A nanobody against a stress responsive A/B barrel domain

The starting design was a 126-residue nanobody that sat across a helical face and an adjoining strand of the stress responsive A/B barrel domain from Bauldia. All structures here are computed, and every verdict on binding comes from a prediction of the interface, with nothing measured.

Target: MHTHTVFFWLKDDVDESGSEAFWKGLDLLTREPHVRDRRIGKPAATSRDVVDSTYACAIVLRFDDLSDHDAYQVSDEHQAFLDACLGMISRVQVYDVAETD

Starting nanobody: QVQLVESGGGLVQAGDSLRLSCAASGRTSSKYSMGWFRQALGKEREFVAVIDGQDGSTYYTDSVKGRFTISRDNAKNTVYLQMNSLKPEDTAVYYCARLLVVPEDPSEFENQVDYWGQGTQVTVSS

Here is the predicted structure of the unmutated complex.
């Protein structure tokens, strides 16, 4: 299993309408056929100093293997997400995890 | 799956001009931003110039403003750095970079780089 986790920060000028469009864009992106399991969310209401709660949205995507993840990255769904949503994003942080068991 | 290849570096004298090129290959998109960073011997890598893929806005570090110009040719997937009035202080390895997004704070530009080139040496003699 390969887990692809992405945290998004949105630009300050993104209003409620833009935020709704971004969430719809994530919903469509994460339905890409290679995605085995998807979680979409926002920062939990926790406040320890080690917790970074400054992002707006997060996705956690599981793939059967790295090859399926690579196919997702070049998919039409992924390109459509970039075309529709990339201009709203001010920062991205990505973690890719290979399961060891 | 993206490769960035710099060219155009070399040894020049103070006051000369150079033009660096960076060709991108593999999965590319004009929506991504491109930039140039440099690292002088014994120093941390610093941003030099960035061109935003969303609106074409350009950003320069203060020491190169008015002397350097970033531009891109989307049809060729190539970004350029025109370096005029070169100074010995410009001596460094210059790296092409692709950025996912361009944050408001330039100190965060390097954190958004997803692919680096191998670098090209620029040496400016006095």
């Amino acid at each position: 299993m390969h887990t692809h986790t992405v945290f998004f920060w949105l630009k300050d000028d993104v209003d409620e309408s833009g935020s709704e469009a971004f969430w719809k864009g994530l919903d469509l992106l994460t339905r890409e056929p290679h995605v085995r399991d998807r979680r979409i969310g926002k920062p939990a209401a926790t406040s320890r100093d080690v917790v970074d709660s400054t992002y707006a949205c997060a996705i956690v995507l599981r793939f059967d293997d790295l090859s399926d993840h690579d196919a997702y990255q070049v998919s039409d769904e992924h390109q459509a997400f970039l075309d529709a949503c990339l201009g709203m994003i001010s920062r991205v942080q990505v973690y890719d995890v290979a399961e060891t068991d | 799956q993206v490769q960035l290849v710099e060219s155009g570096g070399g040894l020049v004298q103070a006051g000369d001009s150079l033009r660096l090129s960076c060709a991108a290959s593999g999965r590319t998109s004009s929506k991504y931003s491109m930039g140039w960073f440099r690292q002088a011997l014994g120093k941390e890598r610093e941003f030099v110039a960035v061109i935003d893929g969303q609106d074409g806005s350009t950003y320069y570090t203060d020491s190169v403003k008015g002397r350097f110009t970033i531009s891109r040719d989307n049809a060729k997937n190539t970004v350029y750095l025109q370096m005029n009035s070169l100074k010995p202080e410009d001596t460094a390895v210059y790296y092409c970079a692709r950025l996912l997004v361009v944050p408001e704070d330039p100190s965060e530009f390097e954190n958004q780089v997803d692919y680096w080139g191998q670098g090209t040496q620029v040496t400016v003699s006095s």

Numbering runs sequentially along each chain, with no antibody scheme. CDR1 and CDR2 met the helical face, with Arg27 against the target's Val74, Tyr32 against its Leu82 and Gln54 against its Gly87. In CDR3, Leu100, Val101 and Gln112 covered the target's loop residue Ile89 and its strand from Ser90 to Val92, while Glu104 lay near the like charge of its Asp12.

The first trial combined R27V and Q112Y. Arg27 had hydrogen-bonded to the backbone of the target's Val74, and Gln112 had rested on its Arg91 while bonding to the backbone of Val92. Computed binding went down sharply, and the variant could not be placed reliably. Disturbing backbone hydrogen bonds in two regions may have been costly, though neither substitution can be singled out.

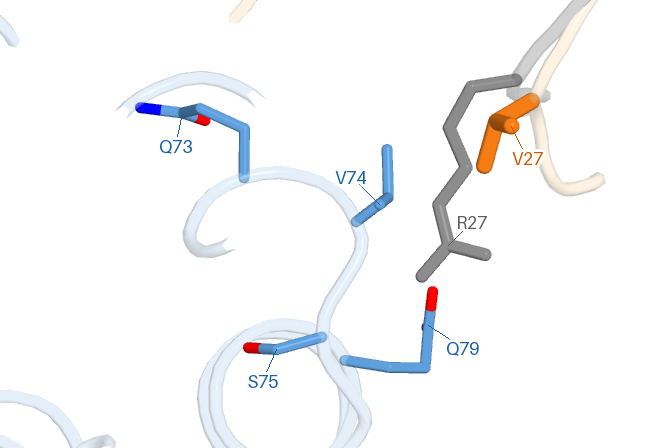
R27V laid onto the starting pose near the target's Val74 and Gln79, with the old side chain gray, the new one orange and target residues blue. The close-ups each come from a single predicted structure, whose polar contacts are dashed; the text goes by what most predictions agree on, which may be fewer bonds.

Trial 2 made three CDR3 substitutions, P103V, E108R and Q112N. Pro103 had grazed the target's Ser90, Glu108 had no steady partner, and Gln112 held the strand. This was a much poorer predicted binder, with an uncertain pose. Asparagine may be too short to reach the target's Val92, and a new arginine could be repelled by its Arg91.

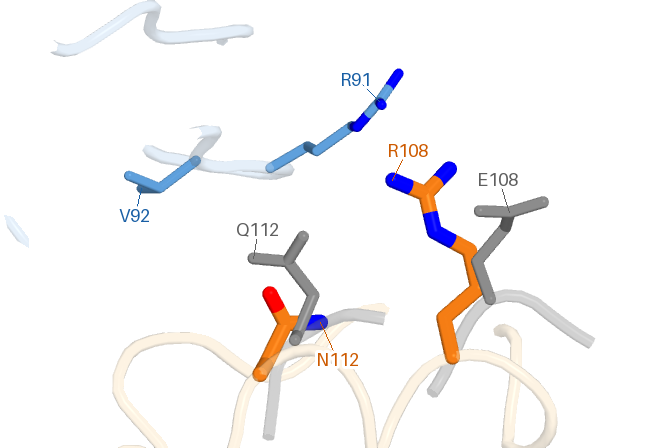
Q112N and E108R with the target's Arg91 and Val92.

Trial 3 tested R27I alone, replacing the arginine that leaned on and bonded to the target's Val74. It was predicted to be harmless, leaving binding about level, and the starting design remained the current lead. Isoleucine lost the hydrogen bond but kept the packing, suggesting that nonpolar contact was enough here.

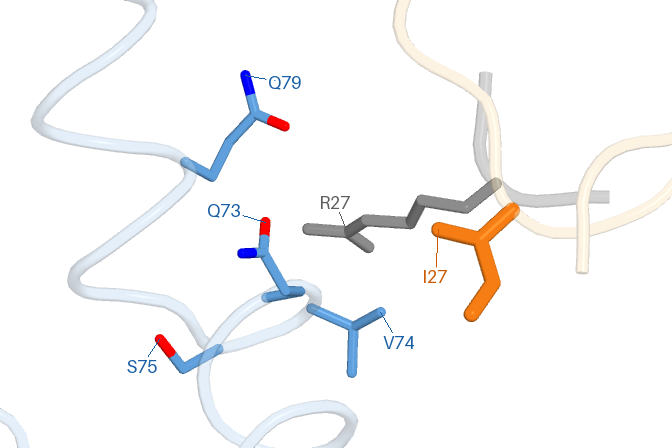
R27I with the target's Gln73, Val74, Ser75 and Gln79.

In trial 4, S29L replaced a CDR1 serine that just brushed the target's Gln79. The substitution was predicted to weaken binding. Leucine found no steady partner, and although the binder's Lys31 gained a salt bridge to the target's Asp83, Arg27 stopped packing against Val74. A purely nonpolar side chain probably had little to offer this polar stretch of helix.

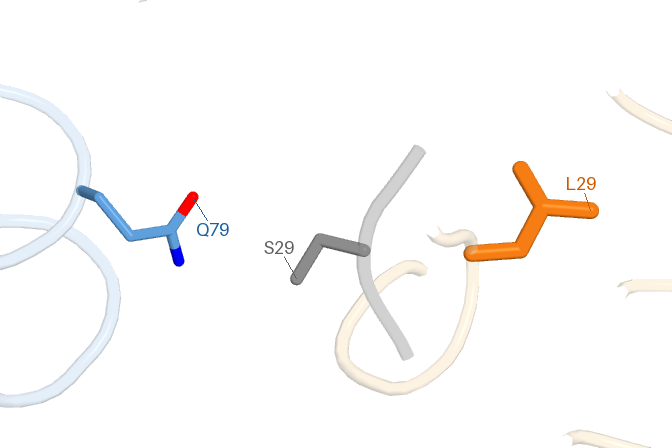
S29L beside the target's Gln79.

Trial 5 was L100H, at the CDR3 leucine lying against the target's Val92. Computed binding fell steeply, and no dependable pose emerged. A flat, polar ring is presumably a poor replacement for an aliphatic side chain next to a valine.

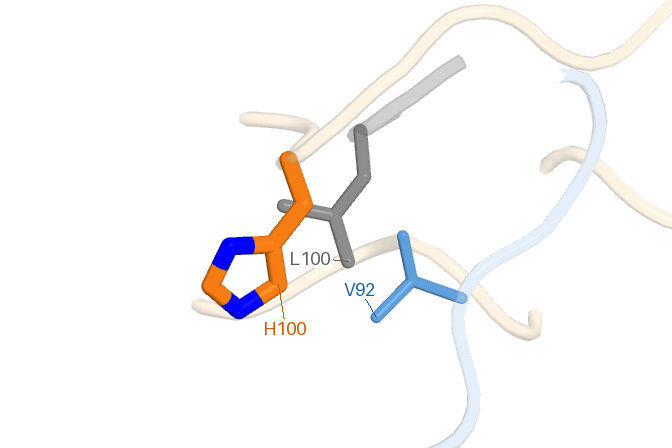
L100H beside the target's Val92.

Q54R, E104D and N111S came together in trial 6. Gln54 had rested on the target's Gly87, Glu104 was near its Asp12, and Asn111 had no lasting contact. The set was predicted to be harmful, and the binder's position became uncertain. Aspartate kept the negative charge at 104, but the contacts do not reveal what caused the drop.

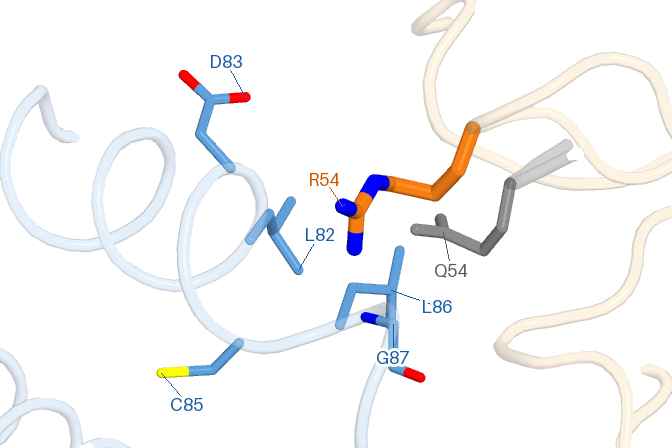
Q54R with the target's Leu82, Asp83, Cys85, Leu86 and Gly87.

Trial 7 paired E108Y with N111Q, at two CDR3 positions that made no steady contact with the target. Computed binding went up, and this became the current lead. Tyr108 lay against the target's Arg91, and Gln111 hydrogen-bonded to its Gln93 and the backbone of Val92. Elsewhere, Lys31 gained a bond to the target's Asp83 backbone, and Leu100 eased off Val92. An aromatic ring suits arginine's flat guanidinium group, and glutamine reaches farther than asparagine, so either or both could have helped.

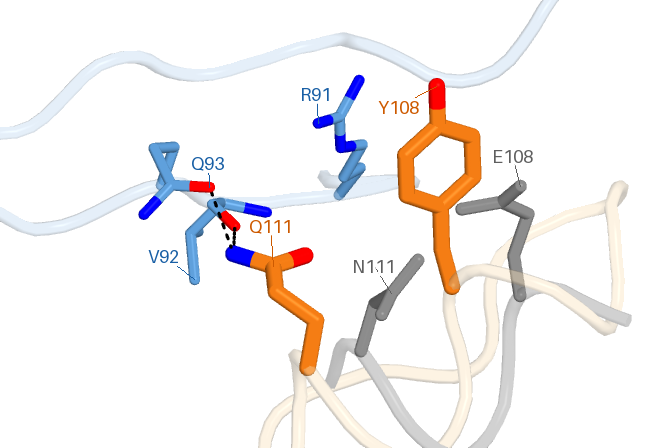
N111Q and E108Y with the target's Arg91, Val92 and Gln93.

On that background, trial 8 introduced R27L, Y32R and Q111I. Arg27 had held the target's Val74, Tyr32 its Leu82, and Gln111 its Val92 and Gln93. The combination was predicted to diminish binding greatly, and it gave no trustworthy pose. Isoleucine's side chain cannot make glutamine's hydrogen bonds, and Arg32 would bring a charge toward a leucine, both plausible costs.

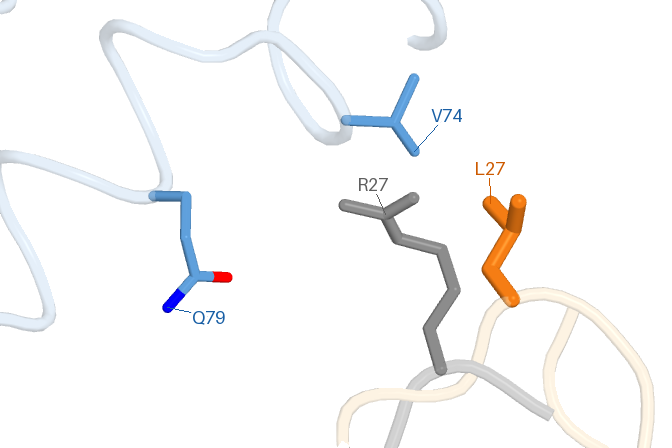
R27L with the target's Val74 and Gln79.

Trial 9 comprised K31R, V101Q and V102T. Lys31 had bonded to the backbone of the target's Asp83, Val101 nestled among its Leu86, Ile89, Ser90 and Arg91, and Val102 skimmed its Ser90. The result was a far poorer predicted binder that could not be confidently positioned. Glutamine may have been too long for the site around 101, though it was not tested alone.

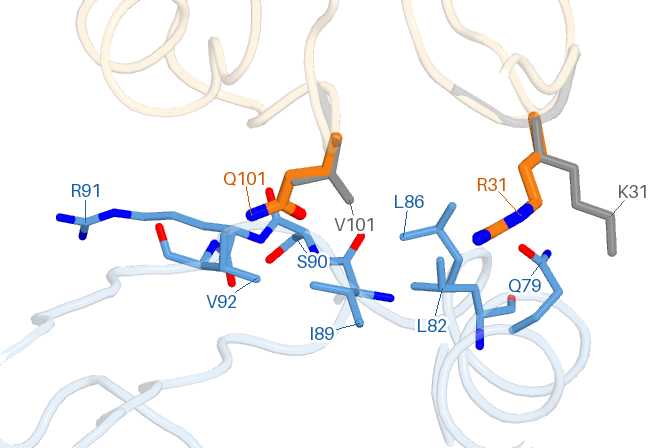
V101Q and K31R laid onto the current lead's pose, with the target's Gln79, Leu82, Leu86 and Ile89 through Val92.

In trial 10, L100E and V101L changed a leucine that now only grazed the target's Leu86 and the closely enclosed valine next to it. Computed binding dropped heavily, leaving no reliable pose. Glutamate would put a charge beside nonpolar residues, and leucine could crowd the space valine had filled.

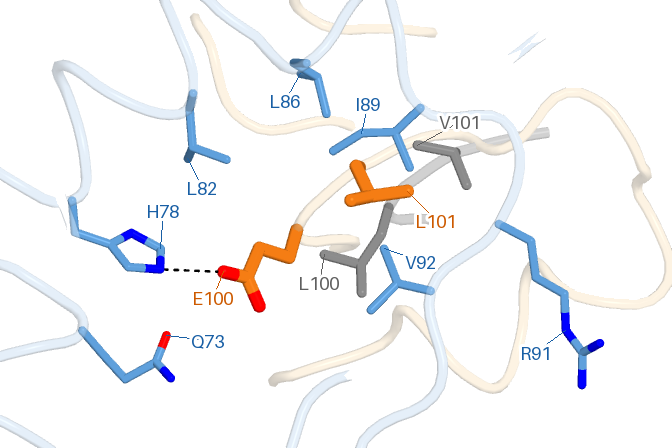
V101L and L100E with target residues including Leu82, Leu86, Ile89 and Val92.

Trial 11 joined V101F to Y108H, altering the same enclosed valine and the tyrosine on the target's Arg91. The pair was predicted to be very harmful, and the pose was again unresolved. Excess bulk at 101 is one possible cause, and a smaller ring against the arginine is another.

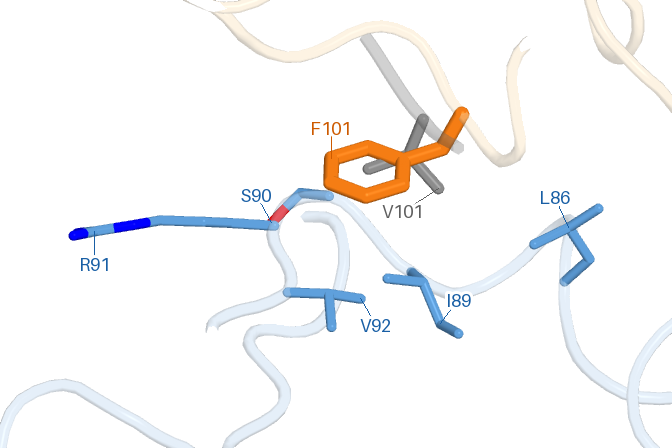
V101F with the target's Leu86 and Ile89 through Val92.

Trial 12 made L100Y, P103K and Y108L. Leu100 and Pro103 had lightly touched the target's Leu86 and Ser90, respectively, and Tyr108 had covered its Arg91. Together they were predicted to weaken binding severely, with no convincing placement. Losing the proline may have loosened CDR3, but the ring added at 100 and the one removed at 108 are also suspects.

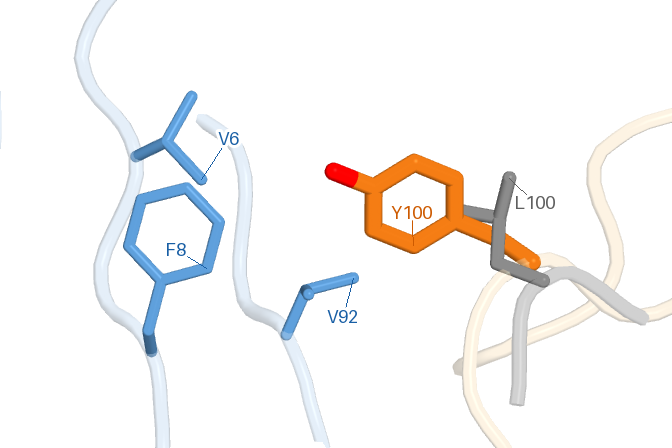
L100Y laid onto the current lead's pose, with the target's Val6, Phe8 and Val92.

Trial 13 was V101S alone, at the valine contacting the target's Leu86 and Ile89 through Arg91. It was predicted to strengthen binding and took over as the current lead. Serine gave up Leu86, stayed against Ile89 and Ser90, and hydrogen-bonded to the backbone of Ser90 and Arg91. A small hydroxyl-bearing side chain seems to suit this stretch of backbone. CDR1 also rearranged: Arg27 traded its Val74 packing for contact with the target's Gln79 and a salt bridge to Asp76, while Tyr32 bonded to Gln79.

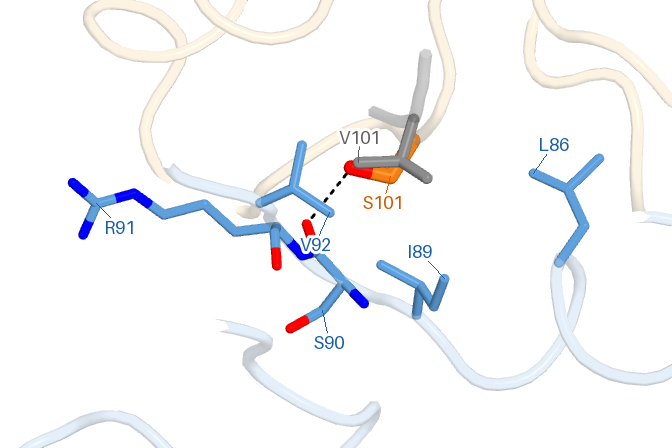
V101S with the target's Leu86 and Ile89 through Val92.

Trial 14 brought in R27T, S29R and E104Y. Arg27 had engaged the target's Val74, Asp76 and Gln79, Ser29 had no steady partner, and Glu104 still sat near the target's Asp12. Computed binding went far down, and the pose was uncertain. Threonine could not keep the salt bridge, and any relief from removing the charge at 104 was apparently outweighed.

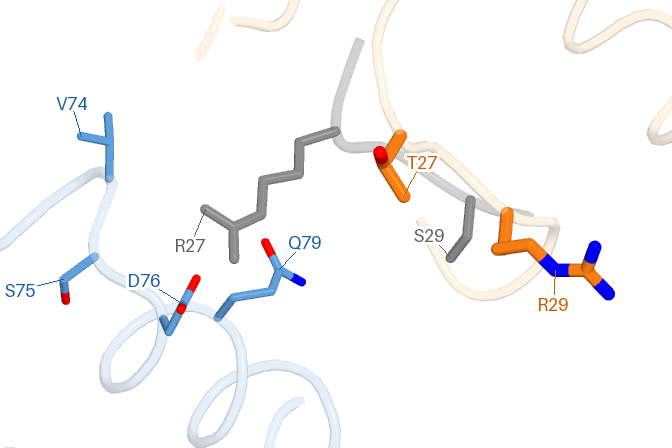
R27T and S29R laid onto the current lead's pose, with the target's Val74, Ser75, Asp76 and Gln79.

Trial 15 isolated S29R, at the serine that lacked a regular contact. This was a much poorer predicted binder. The arginine only skimmed the target's Gln79 and Asp83, and Tyr32 lost its bond to Gln79. In this setting the long side chain seems to have disturbed CDR1 without gaining a firm hold, although the contacts hardly explain so large a drop.

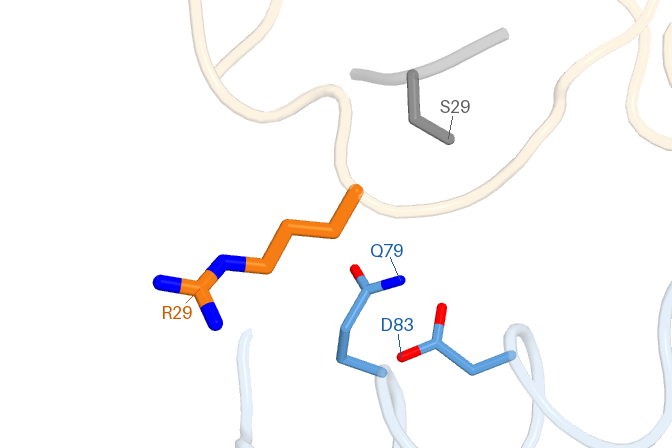
S29R with the target's Gln79 and Asp83, the current lead laid onto the variant's pose.

Trial 16 combined K31S, L100I and the reversion S101V. Lys31 had grazed the target's Leu86, Leu100 had loosely touched its Leu82, Leu86 and Val92, and Ser101 had bonded to its strand backbone. The trio was predicted to boost binding and became the current lead. Ile100 settled against Val92, Val101 regained Leu86, and Ser31 lay lightly by Gln79, Asp83 and Leu86. The binder's Gln54 gained contact with Leu86 and a bond to the Gly87 backbone. Arg27 returned to packing with Val74, its contacts with Asp76 and Gln79 disappearing along with Tyr32's bond to Gln79. Better nonpolar packing may have repaid the lost polar contacts, but no single substitution can take the credit.

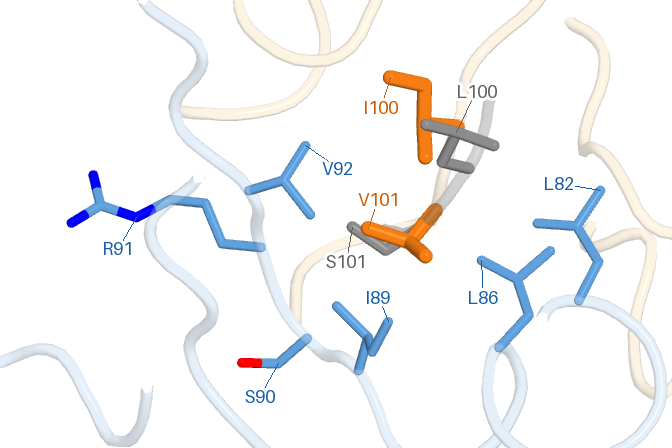
S101V and L100I with the target's Leu82, Leu86 and Ile89 through Val92.

Trial 17 applied S29R to this background, where Ser29 brushed the target's Gln79. The substitution was predicted to be helpful, making this the current lead. Arg29 hydrogen-bonded to Gln79, lay along Leu82 and formed a salt bridge with Asp83. Tyr32 left Leu82, and Gln54 lost its newly gained contacts. The reversal from trial 15 must trace to positions 31, 100 or 101. Perhaps replacing Lys31 with serine made room and removed a competing positive charge near the target's Asp83.

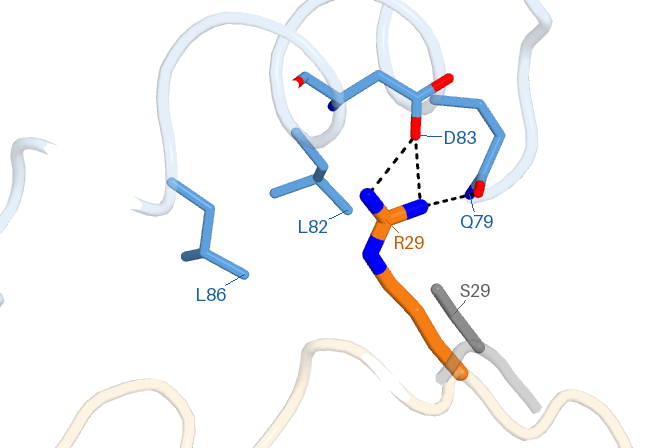
S29R with the target's Gln79, Leu82, Asp83 and Leu86.

Trial 18 paired P103L with E104D, changing the proline at the fringe of the target's Ser90 and the glutamate near its Asp12. Computed binding went down steeply, with no secure pose. Aspartate retained the like charge, and leucine may have relaxed a bend that the proline had maintained.

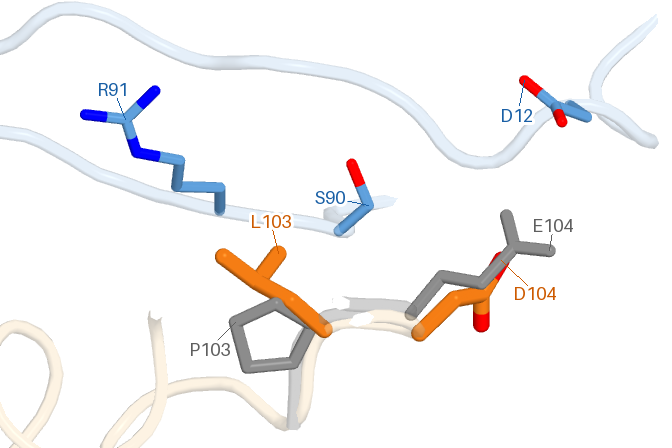
P103L and E104D laid onto the current lead's pose, with the target's Asp12, Ser90 and Arg91.

The best design overall came from trial 17. It carried S29R, K31S, L100I, E108Y and N111Q, and was a far better predicted binder than the start, with a confidently modelled interface.

Final nanobody: QVQLVESGGGLVQAGDSLRLSCAASGRTRSSYSMGWFRQALGKEREFVAVIDGQDGSTYYTDSVKGRFTISRDNAKNTVYLQMNSLKPEDTAVYYCARLIVVPEDPSYFEQQVDYWGQGTQVTVSS

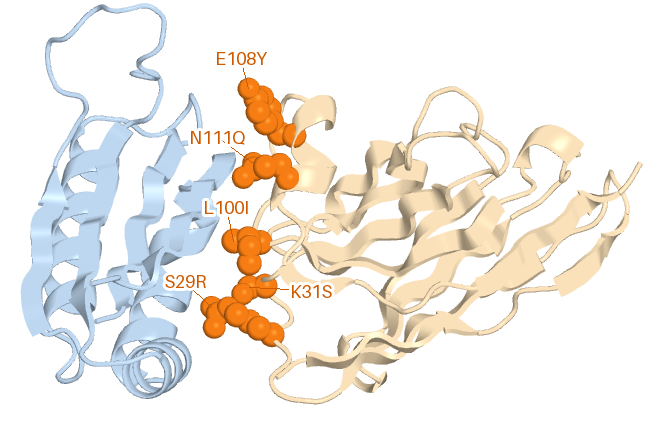
The final complex, with the target pale blue, the binder pale orange and side chains that differ from the start as orange spheres.

Against this target, the predictions favor a binder that holds both the strand and the helical face. On the strand, they favor an aliphatic residue at binder position 100 against the target's Val92, and a compact valine or serine at 101 beside its Ile89 and Ser90. Tyrosine at 108 suits the target's Arg91, while glutamines at 111 and 112 bond to its Val92 backbone, with Gln111 also reaching Arg91 and Gln93. On the helical face, arginine or isoleucine at 27 covers the target's Val74, Tyr32 rests on its Leu86 and Gln54 on its Gly87. Arginine at 29 spans the target's Gln79, Leu82 and Asp83, but was favored only alongside Ser31, Ile100 and Val101.

The predictions argue against histidine at 100 and leucine at 29. Larger residues at 101, glutamate or tyrosine at 100, and replacements for Pro103 or Gln112 also fared badly, though only in combinations. Glu104 remained near the target's Asp12, and whether removing that like charge alone would help was not tested.